A lone cysteine sits among the largely hydrophobic side chains of the binding site on the target, a phasin family protein from Rhodoferax sp. The site is mostly helical, and the starting design is a 65-residue minibinder that meets it with two helices joined by a loop. All structures and binding effects described here come from computation, and none has been measured at the bench.

Target sequence: MANMVEHALVATRVEVQELEDLTGQAYAGLEKLLKLNMSACREFLDESVGHVRALMAAKDVNELLSLQVGQLQALTVKSAAYGKQLFSLVSRSGVEFAQGLKVELTESRKVFSEVMDKVIENAPLGAESSIAALKKDITGLRNAIE

Starting binder sequence: SERFEELKEKNPEKFEELLDKIEEAIEKLESGEMPGFPIQLPFVLEMISDKLIFIQKFINELINQ

Predicted complex (target, then binder):
């Protein structure tokens, strides 16, 4: 038991030393990835608080639907921007890590596309301009994947 | 309308619970308790997926009822 803990601590120190031996570009790339994800989490959470509070304050069904369509549009735009930024940073860092990330992004884009297709199929009359903008953003996202 | 009031009555606890979970996540983020990058990425993707599923379910309820 104690030898396993000691070996884990040594392995951890070797990994830290290998990171310290990396070029300044590799360290800067990792720092940018960490900051990108922290900023994305905070922005997403702040927007989600406002979204839920707006839903609670809505006065009628049309307002509720408009809020949801608007949130889908904002989420699509922000997710595409996040994916582009993340892919750009990862492409500079390493091939093996980029391949794993590409698989995860592809699966997330499939779930996103399935939800959007259902929303579009069930869209009410009067939300057509918002749906058209959403379809354009979804098409752009699908083209970026493929 | 009557459909609108039914939706609000069915979901008030869900909205407040969601707000509590989101505010808890914000507090963890501000305190610096968020994990390193390999764990952060699945967390970001999960948040996006959860919000999409929430919106889909909400819209389906409005359309069907």
């Amino acid at each position: 038991m104690a030898n396993m803990v000691e070996h884990a601590l040594v392995a951890t120190r070797v990994e830290v030393q290998e990171l310290e031996d990396l070029t300044g570009q590799a360290y800067a790339g990792l720092e940018k990835l960490l900051k990108l994800n922290m900023s994305a989490c905070r922005e997403f959470l702040d927007e989600s608080v406002g979204h839920v509070r707006a839903l609670m304050a809505a006065k009628d069904v049309n307002e509720l639907l408009s809020l949801q369509v608007g949130q889908l549009q904002a989420l699509t735009v922000k997710s595409a921007a996040y994916g582009k930024q993340l892919f750009s940073l990862v492409s500079r860092s390493g091939v093996e890590f980029a391949q794993g990330l590409k698989v995860e992004l592809t699966e997330s884009r499939k779930v996103f596309s399935e939800v959007m297709d259902k929303v579009i199929e069930n869209a009410p009359l009067g939300a057509e301009s918002s749906i058209a903008a959403l379809k354009k953003d979804i098409t752009g996202l699908r083209n970026a994947i493929e | 309308s009557e459909r609108f009031e039914e939706l609000k009555e069915k979901n008030p606890e869900k909205f407040e619970e969601l707000l509590d979970k989101i505010e808890e996540a914000i507090e963890k983020l501000e305190s610096g308790e968020m994990p390193g990058f390999p764990i952060q990425l699945p967390f970001v993707l999960e948040m996006i997926s959860d919000k999409l599923i929430f919106i889909q379910k909400f819209i389906n309820e409005l359309i069907n009822q």

In the starting model, binder helix 1 runs along the target from Met38 to Leu64, passing the cysteine, Cys41, and forming salt bridges with Arg42 and Arg53. Helix 2 shares this surface and also reaches the target's Leu75, Val115 and Asn122. Each mutant is built on the current lead, initially the starting design, and judged against it. Changes always refer to binder positions.

## Mutant 1: I26L+I59L

Ile26 in binder helix 1 rests against the target's Arg42 and Leu45, while Ile59 in helix 2 meets target Leu65 and Gln68. Turning both into leucine is predicted to destabilize the complex. The mutant cannot be placed reliably on the target, so its contacts offer no explanation, and neither change can be singled out.

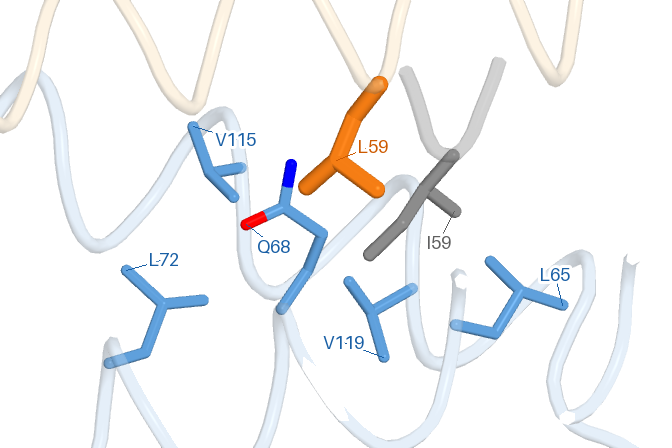
I59L near target Leu65, Gln68 and Leu72, with the old side chain in gray, the new one in orange and target residues in blue. Throughout, dashed lines are the polar contacts of just the one model drawn; the text follows the consensus of the predictions, so the two can differ.

## Mutant 2: F4D

Near the binder's N-terminus, Phe4 lies against target Ala58, Lys59, Asp60, Val61 and Leu64. Aspartate here is disfavored by the calculation. No dependable binding geometry emerges, but losing a broad nonpolar ring and bringing a negative charge near target Asp60 are both plausible costs.

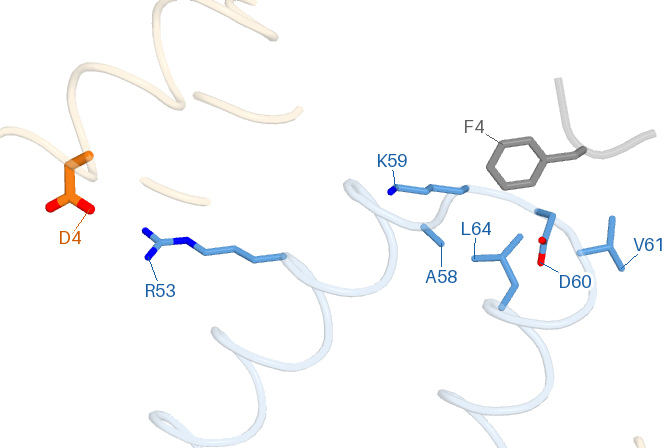
F4D, overlaid on the earlier pose, with target Ala58 to Val61 and Leu64.

## Mutant 3: K8E+I22F

The binder's Lys8 hydrogen-bonds to the backbone of target Met56 and Ala58, and its Ile22 sits among target Leu45, Ser48 and Val49. Together, the changes are predicted to diminish binding. The new contacts are uncertain. Glutamate cannot donate lysine's hydrogen bonds and phenylalanine may crowd the target helix, so either could be responsible.

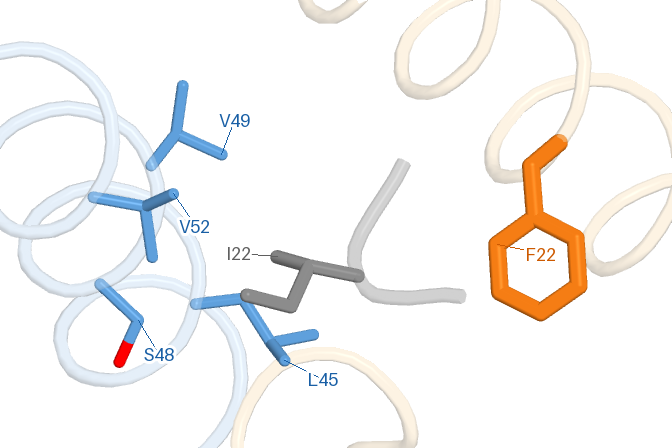
I22F, superimposed on the earlier pose, beside target Leu45, Ser48, Val49 and Val52.

## Mutant 4: E23Q

Glu23 of the binder forms a salt bridge with target Arg53. Its replacement by glutamine is predicted to be harmful. Although the model settles on no clear arrangement, the two side chains are so similar in size that the lost charge is the likeliest cause.

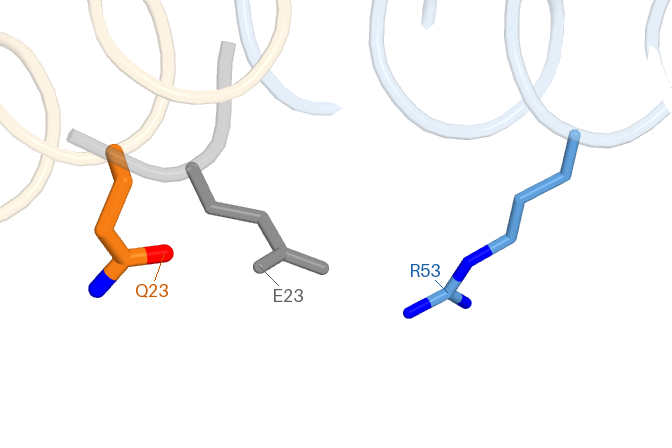
E23Q beside target Arg53.

## Mutant 5: L45F+Q56R

In helix 2, the binder's Leu45 only grazes target Glu104, Leu105 and Ser108, and its Gln56 touches target Val115. The calculation disfavors this pair of larger side chains. Added bulk may be hard to accommodate, but without a trustworthy model of the complex the cause stays open.

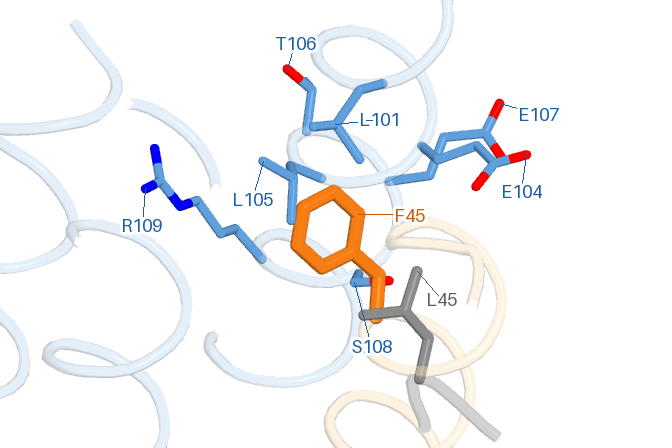
Binder L45F, laid over the earlier pose, near target Glu104, Leu105 and Ser108.

## Mutant 6: M34G

Met34, in the binder's loop, leans on target Met38. Glycine at this position is predicted to destabilize the complex, and the starting design remains the current lead. The mutant's placement is unresolved, though removing the side chain presumably sacrifices a nonpolar contact and loosens the loop.

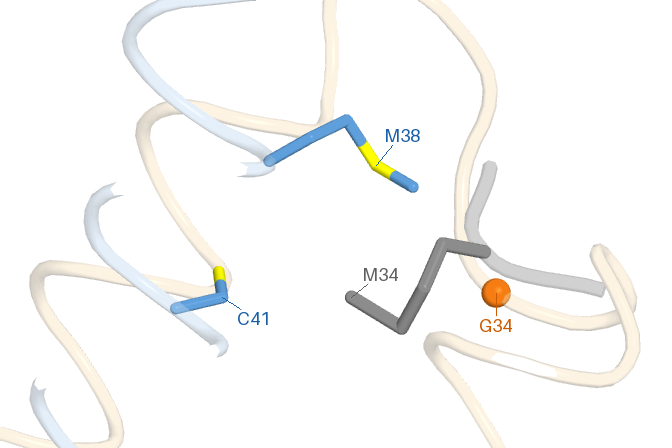
M34G, overlaid on the earlier pose, with target Met38 and Cys41.

## Mutant 7: I26L+Q40P

Binder Ile26 contacts target Arg42 and Leu45, and Gln40, at the start of helix 2, touches target Asn37. The combination is predicted to boost binding greatly, and it becomes the current lead.

The binder shifts on the target. Its Pro40 settles against target Met38 and Cys41, while its Leu26 keeps target Leu45. Binder Leu41 gains a backbone hydrogen bond to target Asn37 and a contact with target Ala40, and binder Pro38 reaches target Leu34. In exchange, the binder's Leu18, Glu30 and Phe37 stop packing against target Val52, Arg42 and Asn37, respectively. Proline suits the first turn of a helix and may stiffen this junction while offering a nonpolar ring, although the two changes are not tested separately.

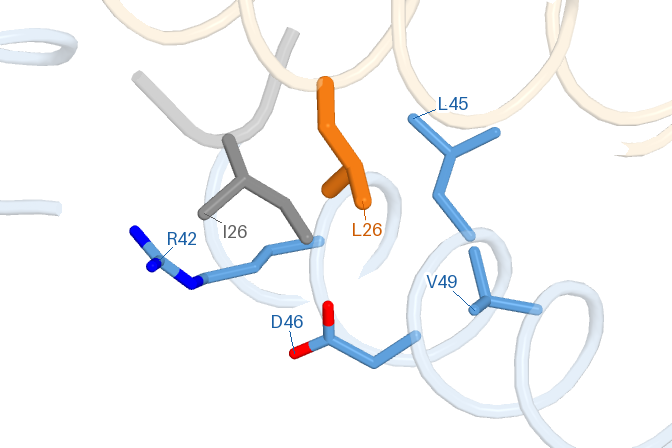
I26L with target Arg42, Leu45, Asp46 and Val49.

## Mutant 8: Q56N

In the shifted pose, binder Gln56 hydrogen-bonds to target Gln68 and the backbone of Asn122, and lies along target Asn122 to Pro124. Shortening it to asparagine is favored by the calculation, and the change is carried forward. Asn56 keeps both hydrogen bonds and adds one to the backbone of target Val119. Nearby, binder Leu52 and Ile53 pick up target Gln71 and Val119, respectively, while binder Ile63 leaves target Pro124. The shorter amide probably fits closer to the target backbone.

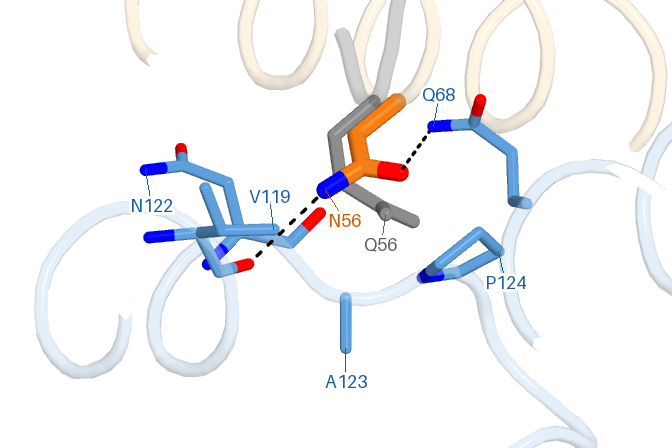
Q56N among target Gln68, Val119, Asn122 and Pro124.

## Mutant 9: L26I+V44L

The binder's Leu26 touches target Leu45, and its Val44 touches target Cys41 and Leu45. This pair of changes is predicted to be harmful. Ile26 regains target Arg42 and Leu44 adds target Phe44, but target Asn37 loses both its contact with binder Ile39 and its hydrogen bond with the backbone of binder Leu41. The extra packing may come at the price of unseating the start of helix 2.

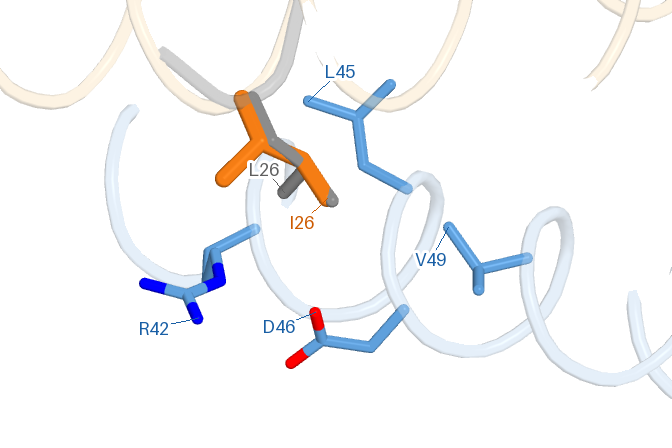
L26I with target Arg42, Leu45, Asp46 and Val49.

## Mutant 10: F4L+P40Q

Binder Phe4 now covers target Ala58, Lys59 and Leu64, and binder Pro40 covers target Met38 and Cys41. Changing both is predicted to destabilize the complex severely. No reliable bound arrangement is found. Since Leu26 is still present, the result fits an important role for the proline, but the missing aromatic ring could contribute too.

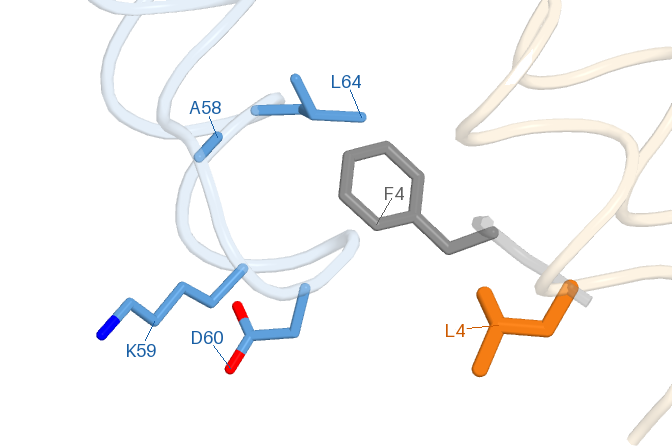
F4L, superimposed on the earlier pose, near target Ala58, Lys59, Asp60 and Leu64.

## Mutant 11: L41H+I48F

Besides its backbone bond to target Asn37, binder Leu41 nestles against target Cys41, Phe44 and Tyr82. Binder Ile48 adjoins target Phe44 and Leu75. The calculation strongly disfavors the double change. Its contacts cannot be assigned with confidence, but a polar histidine and a bulkier phenylalanine may suit this hydrophobic patch less well than the aliphatic pair.

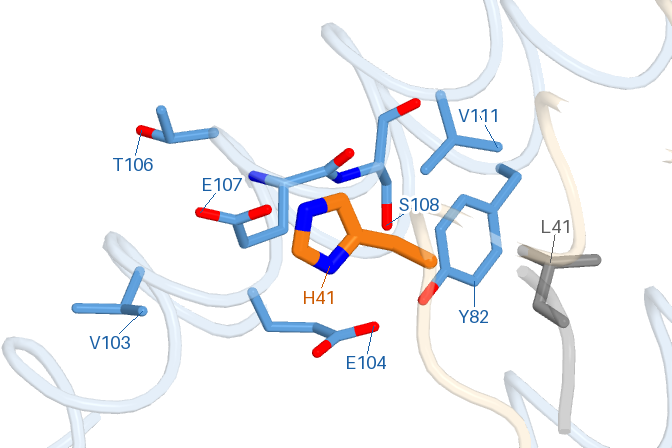
L41H, laid over the earlier pose, with target Tyr82, Glu104, Ser108 and Val111.

## Mutant 12: F4I+N56Q

Phe4 of the binder rests on target Ala58, Lys59 and Leu64, while its Asn56 bonds to target Gln68 and the backbone of Val119 and Asn122. These changes are predicted to diminish binding. Ile4 instead meets target Lys59, Asp60 and Val61, and binder Lys8 gains a bond to the backbone of target Leu55. Gln56 makes none of asparagine's hydrogen bonds, and binder Ile53 and Ile59 lose target Val119 and Pro124, respectively. Those losses agree with the earlier preference for asparagine, though F4I may share the cost.

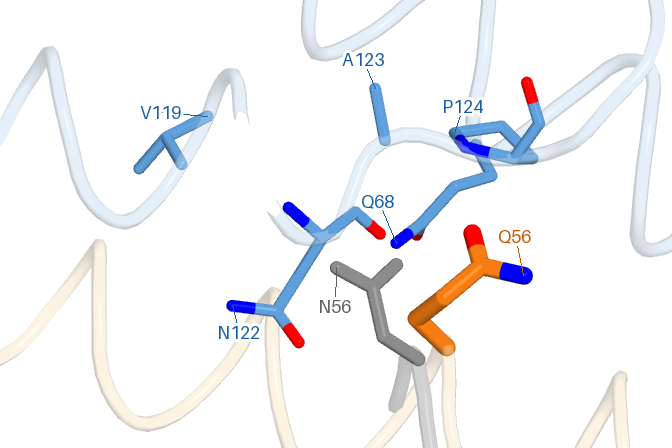
N56Q among target Gln68, Val119, Asn122 and Pro124.

## Mutant 13: L19Y

Leu19 in binder helix 1 fits against target Val49, Val52 and Arg53. Tyrosine in its place is predicted to be harmful. It keeps those neighbors and even hydrogen-bonds to Arg53, but binder Glu23 loses its salt bridge to that arginine, and binder Ile59 loses target Gln68. Trading a charge pair for a neutral hydrogen bond appears to be a poor exchange, in keeping with E23Q.

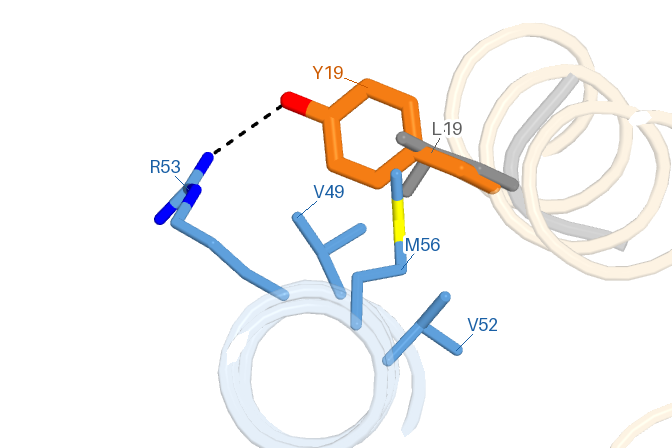
L19Y beside target Val49, Val52, Arg53 and Met56.

## Mutant 14: L26T+N60W

The binder's Leu26 contacts target Leu45, and its Asn60 contacts target Pro124. This mutant is predicted to diminish binding sharply. Its position on the target is too uncertain to interpret. Threonine offers less nonpolar surface and is a poorer helix former, while tryptophan may be too large beside the target loop.

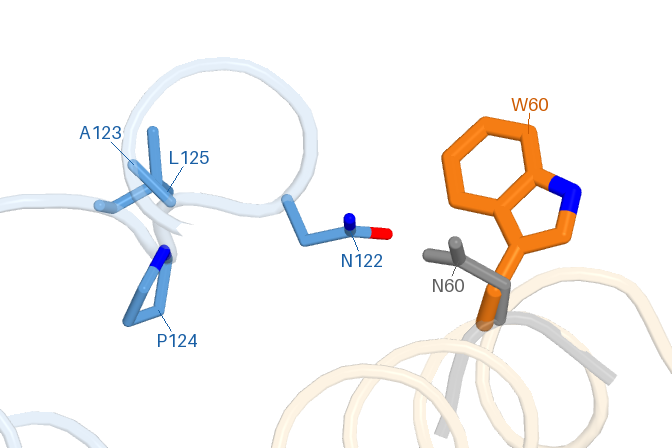
N60W next to target Asn122, Ala123, Pro124 and Leu125.

## Mutant 15: I22L+S49E

Binder Ile22 lies against target Leu45, Ser48 and Val49, and binder Ser49 against target Val115. The two changes are predicted to stabilize the complex, and both pass into the current lead. Glu49 retains Val115 and forms a salt bridge with target Lys118. Leu22 keeps target Ser48 and Val49 but releases Leu45, while binder Glu23 gains a contact with target Val49. The new charge pair is an attractive explanation, although its effect cannot be separated from the repacking of helix 1.

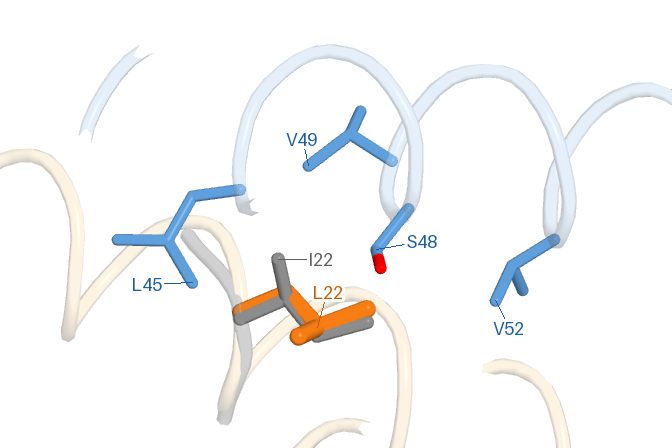
I22L with target Leu45, Ser48, Val49 and Val52.

## Mutant 16: M47L+I55V

Met47 of the binder has no lasting contact with the target at this stage, whereas its Ile55 touches target Leu55 and Gln68. The pair is predicted to be harmless but of no clear benefit, so the current lead is unchanged. Leu47 likewise finds no steady partner, Val55 keeps both neighbors, and binder Leu52 adds target Leu72. These conservative changes seem to leave the important packing intact.

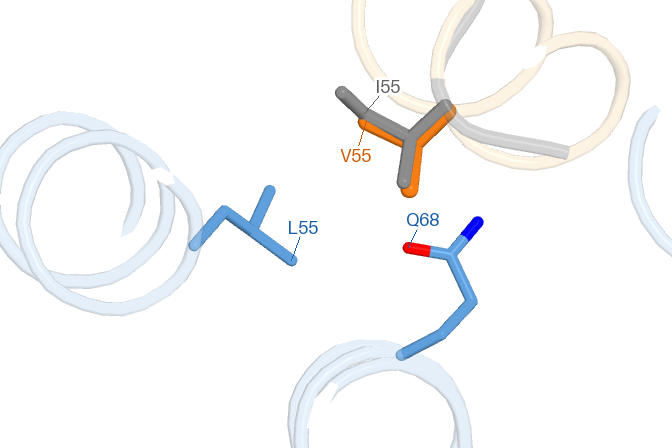
Binder I55V beside target Leu55 and Gln68.

## Mutant 17: E5Y+E30F

The binder's Glu5 makes no persistent target contact, while its Glu30 forms a salt bridge with target Arg42. Making both aromatic is heavily disfavored by the calculation. No credible binding geometry remains to inspect. Loss of the salt bridge is a reasonable suspect, but an effect of Tyr5 cannot be excluded.

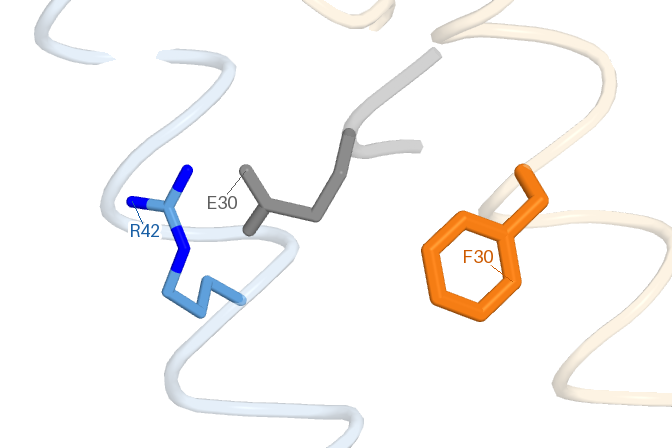
E30F, overlaid on the earlier pose, beside target Arg42.

## What the target asks of a binder

The best design overall is mutant 15, which carries I22L+I26L+Q40P+S49E+Q56N. Its interface is modelled with confidence, and it is predicted to bind far better than the starting design.

Final binder sequence: SERFEELKEKNPEKFEELLDKLEEALEKLESGEMPGFPIPLPFVLEMIEDKLIFINKFINELINQ

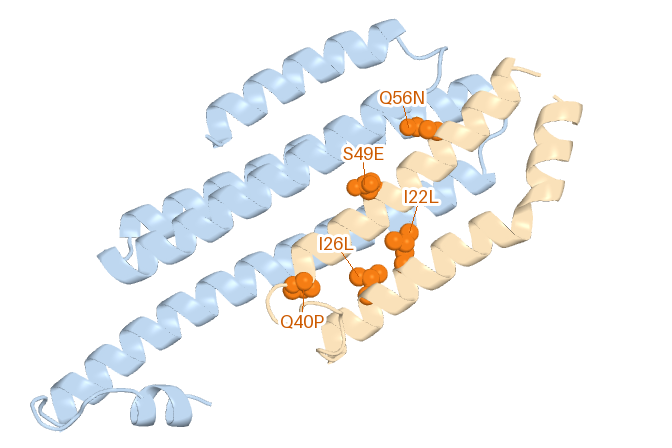
The whole final complex, with the target in pale blue, the binder in pale orange and side chains that differ from the start as orange spheres.

The predictions favor an aliphatic core. In binder helix 1, leucines 19, 22, 26 and 29 follow the target helix from Met38 to Arg53. In helix 2, Leu41, Val44, Leu45 and Ile48 cover the patch around target Cys41 and Phe44. The largest computed gain comes with Pro40 and Leu26 together, in a pose that lets the binder backbone bond to target Asn37.

Around that core, the calculation favors well-matched polar partners: binder Glu23 for target Arg53, and the short amide of binder Asn56 for target Gln68 and the backbone of Val119 and Asn122. Paired changes also suggest keeping binder Glu30 for target Arg42, Glu49 for target Lys118, and Lys8 for the target backbone at Met56 and Ala58. Binder position 4 appears to prefer phenylalanine, since every mutant lacking it is disfavored, whereas positions 47 and 55 tolerate conservative changes.

The predictions argue against neutralizing or displacing the salt bridges, against glycine at binder position 34 and, more tentatively, against polar or bulky aromatic side chains in the aliphatic core. An added contact is not expected to help if it costs an established hydrogen bond or charge pair.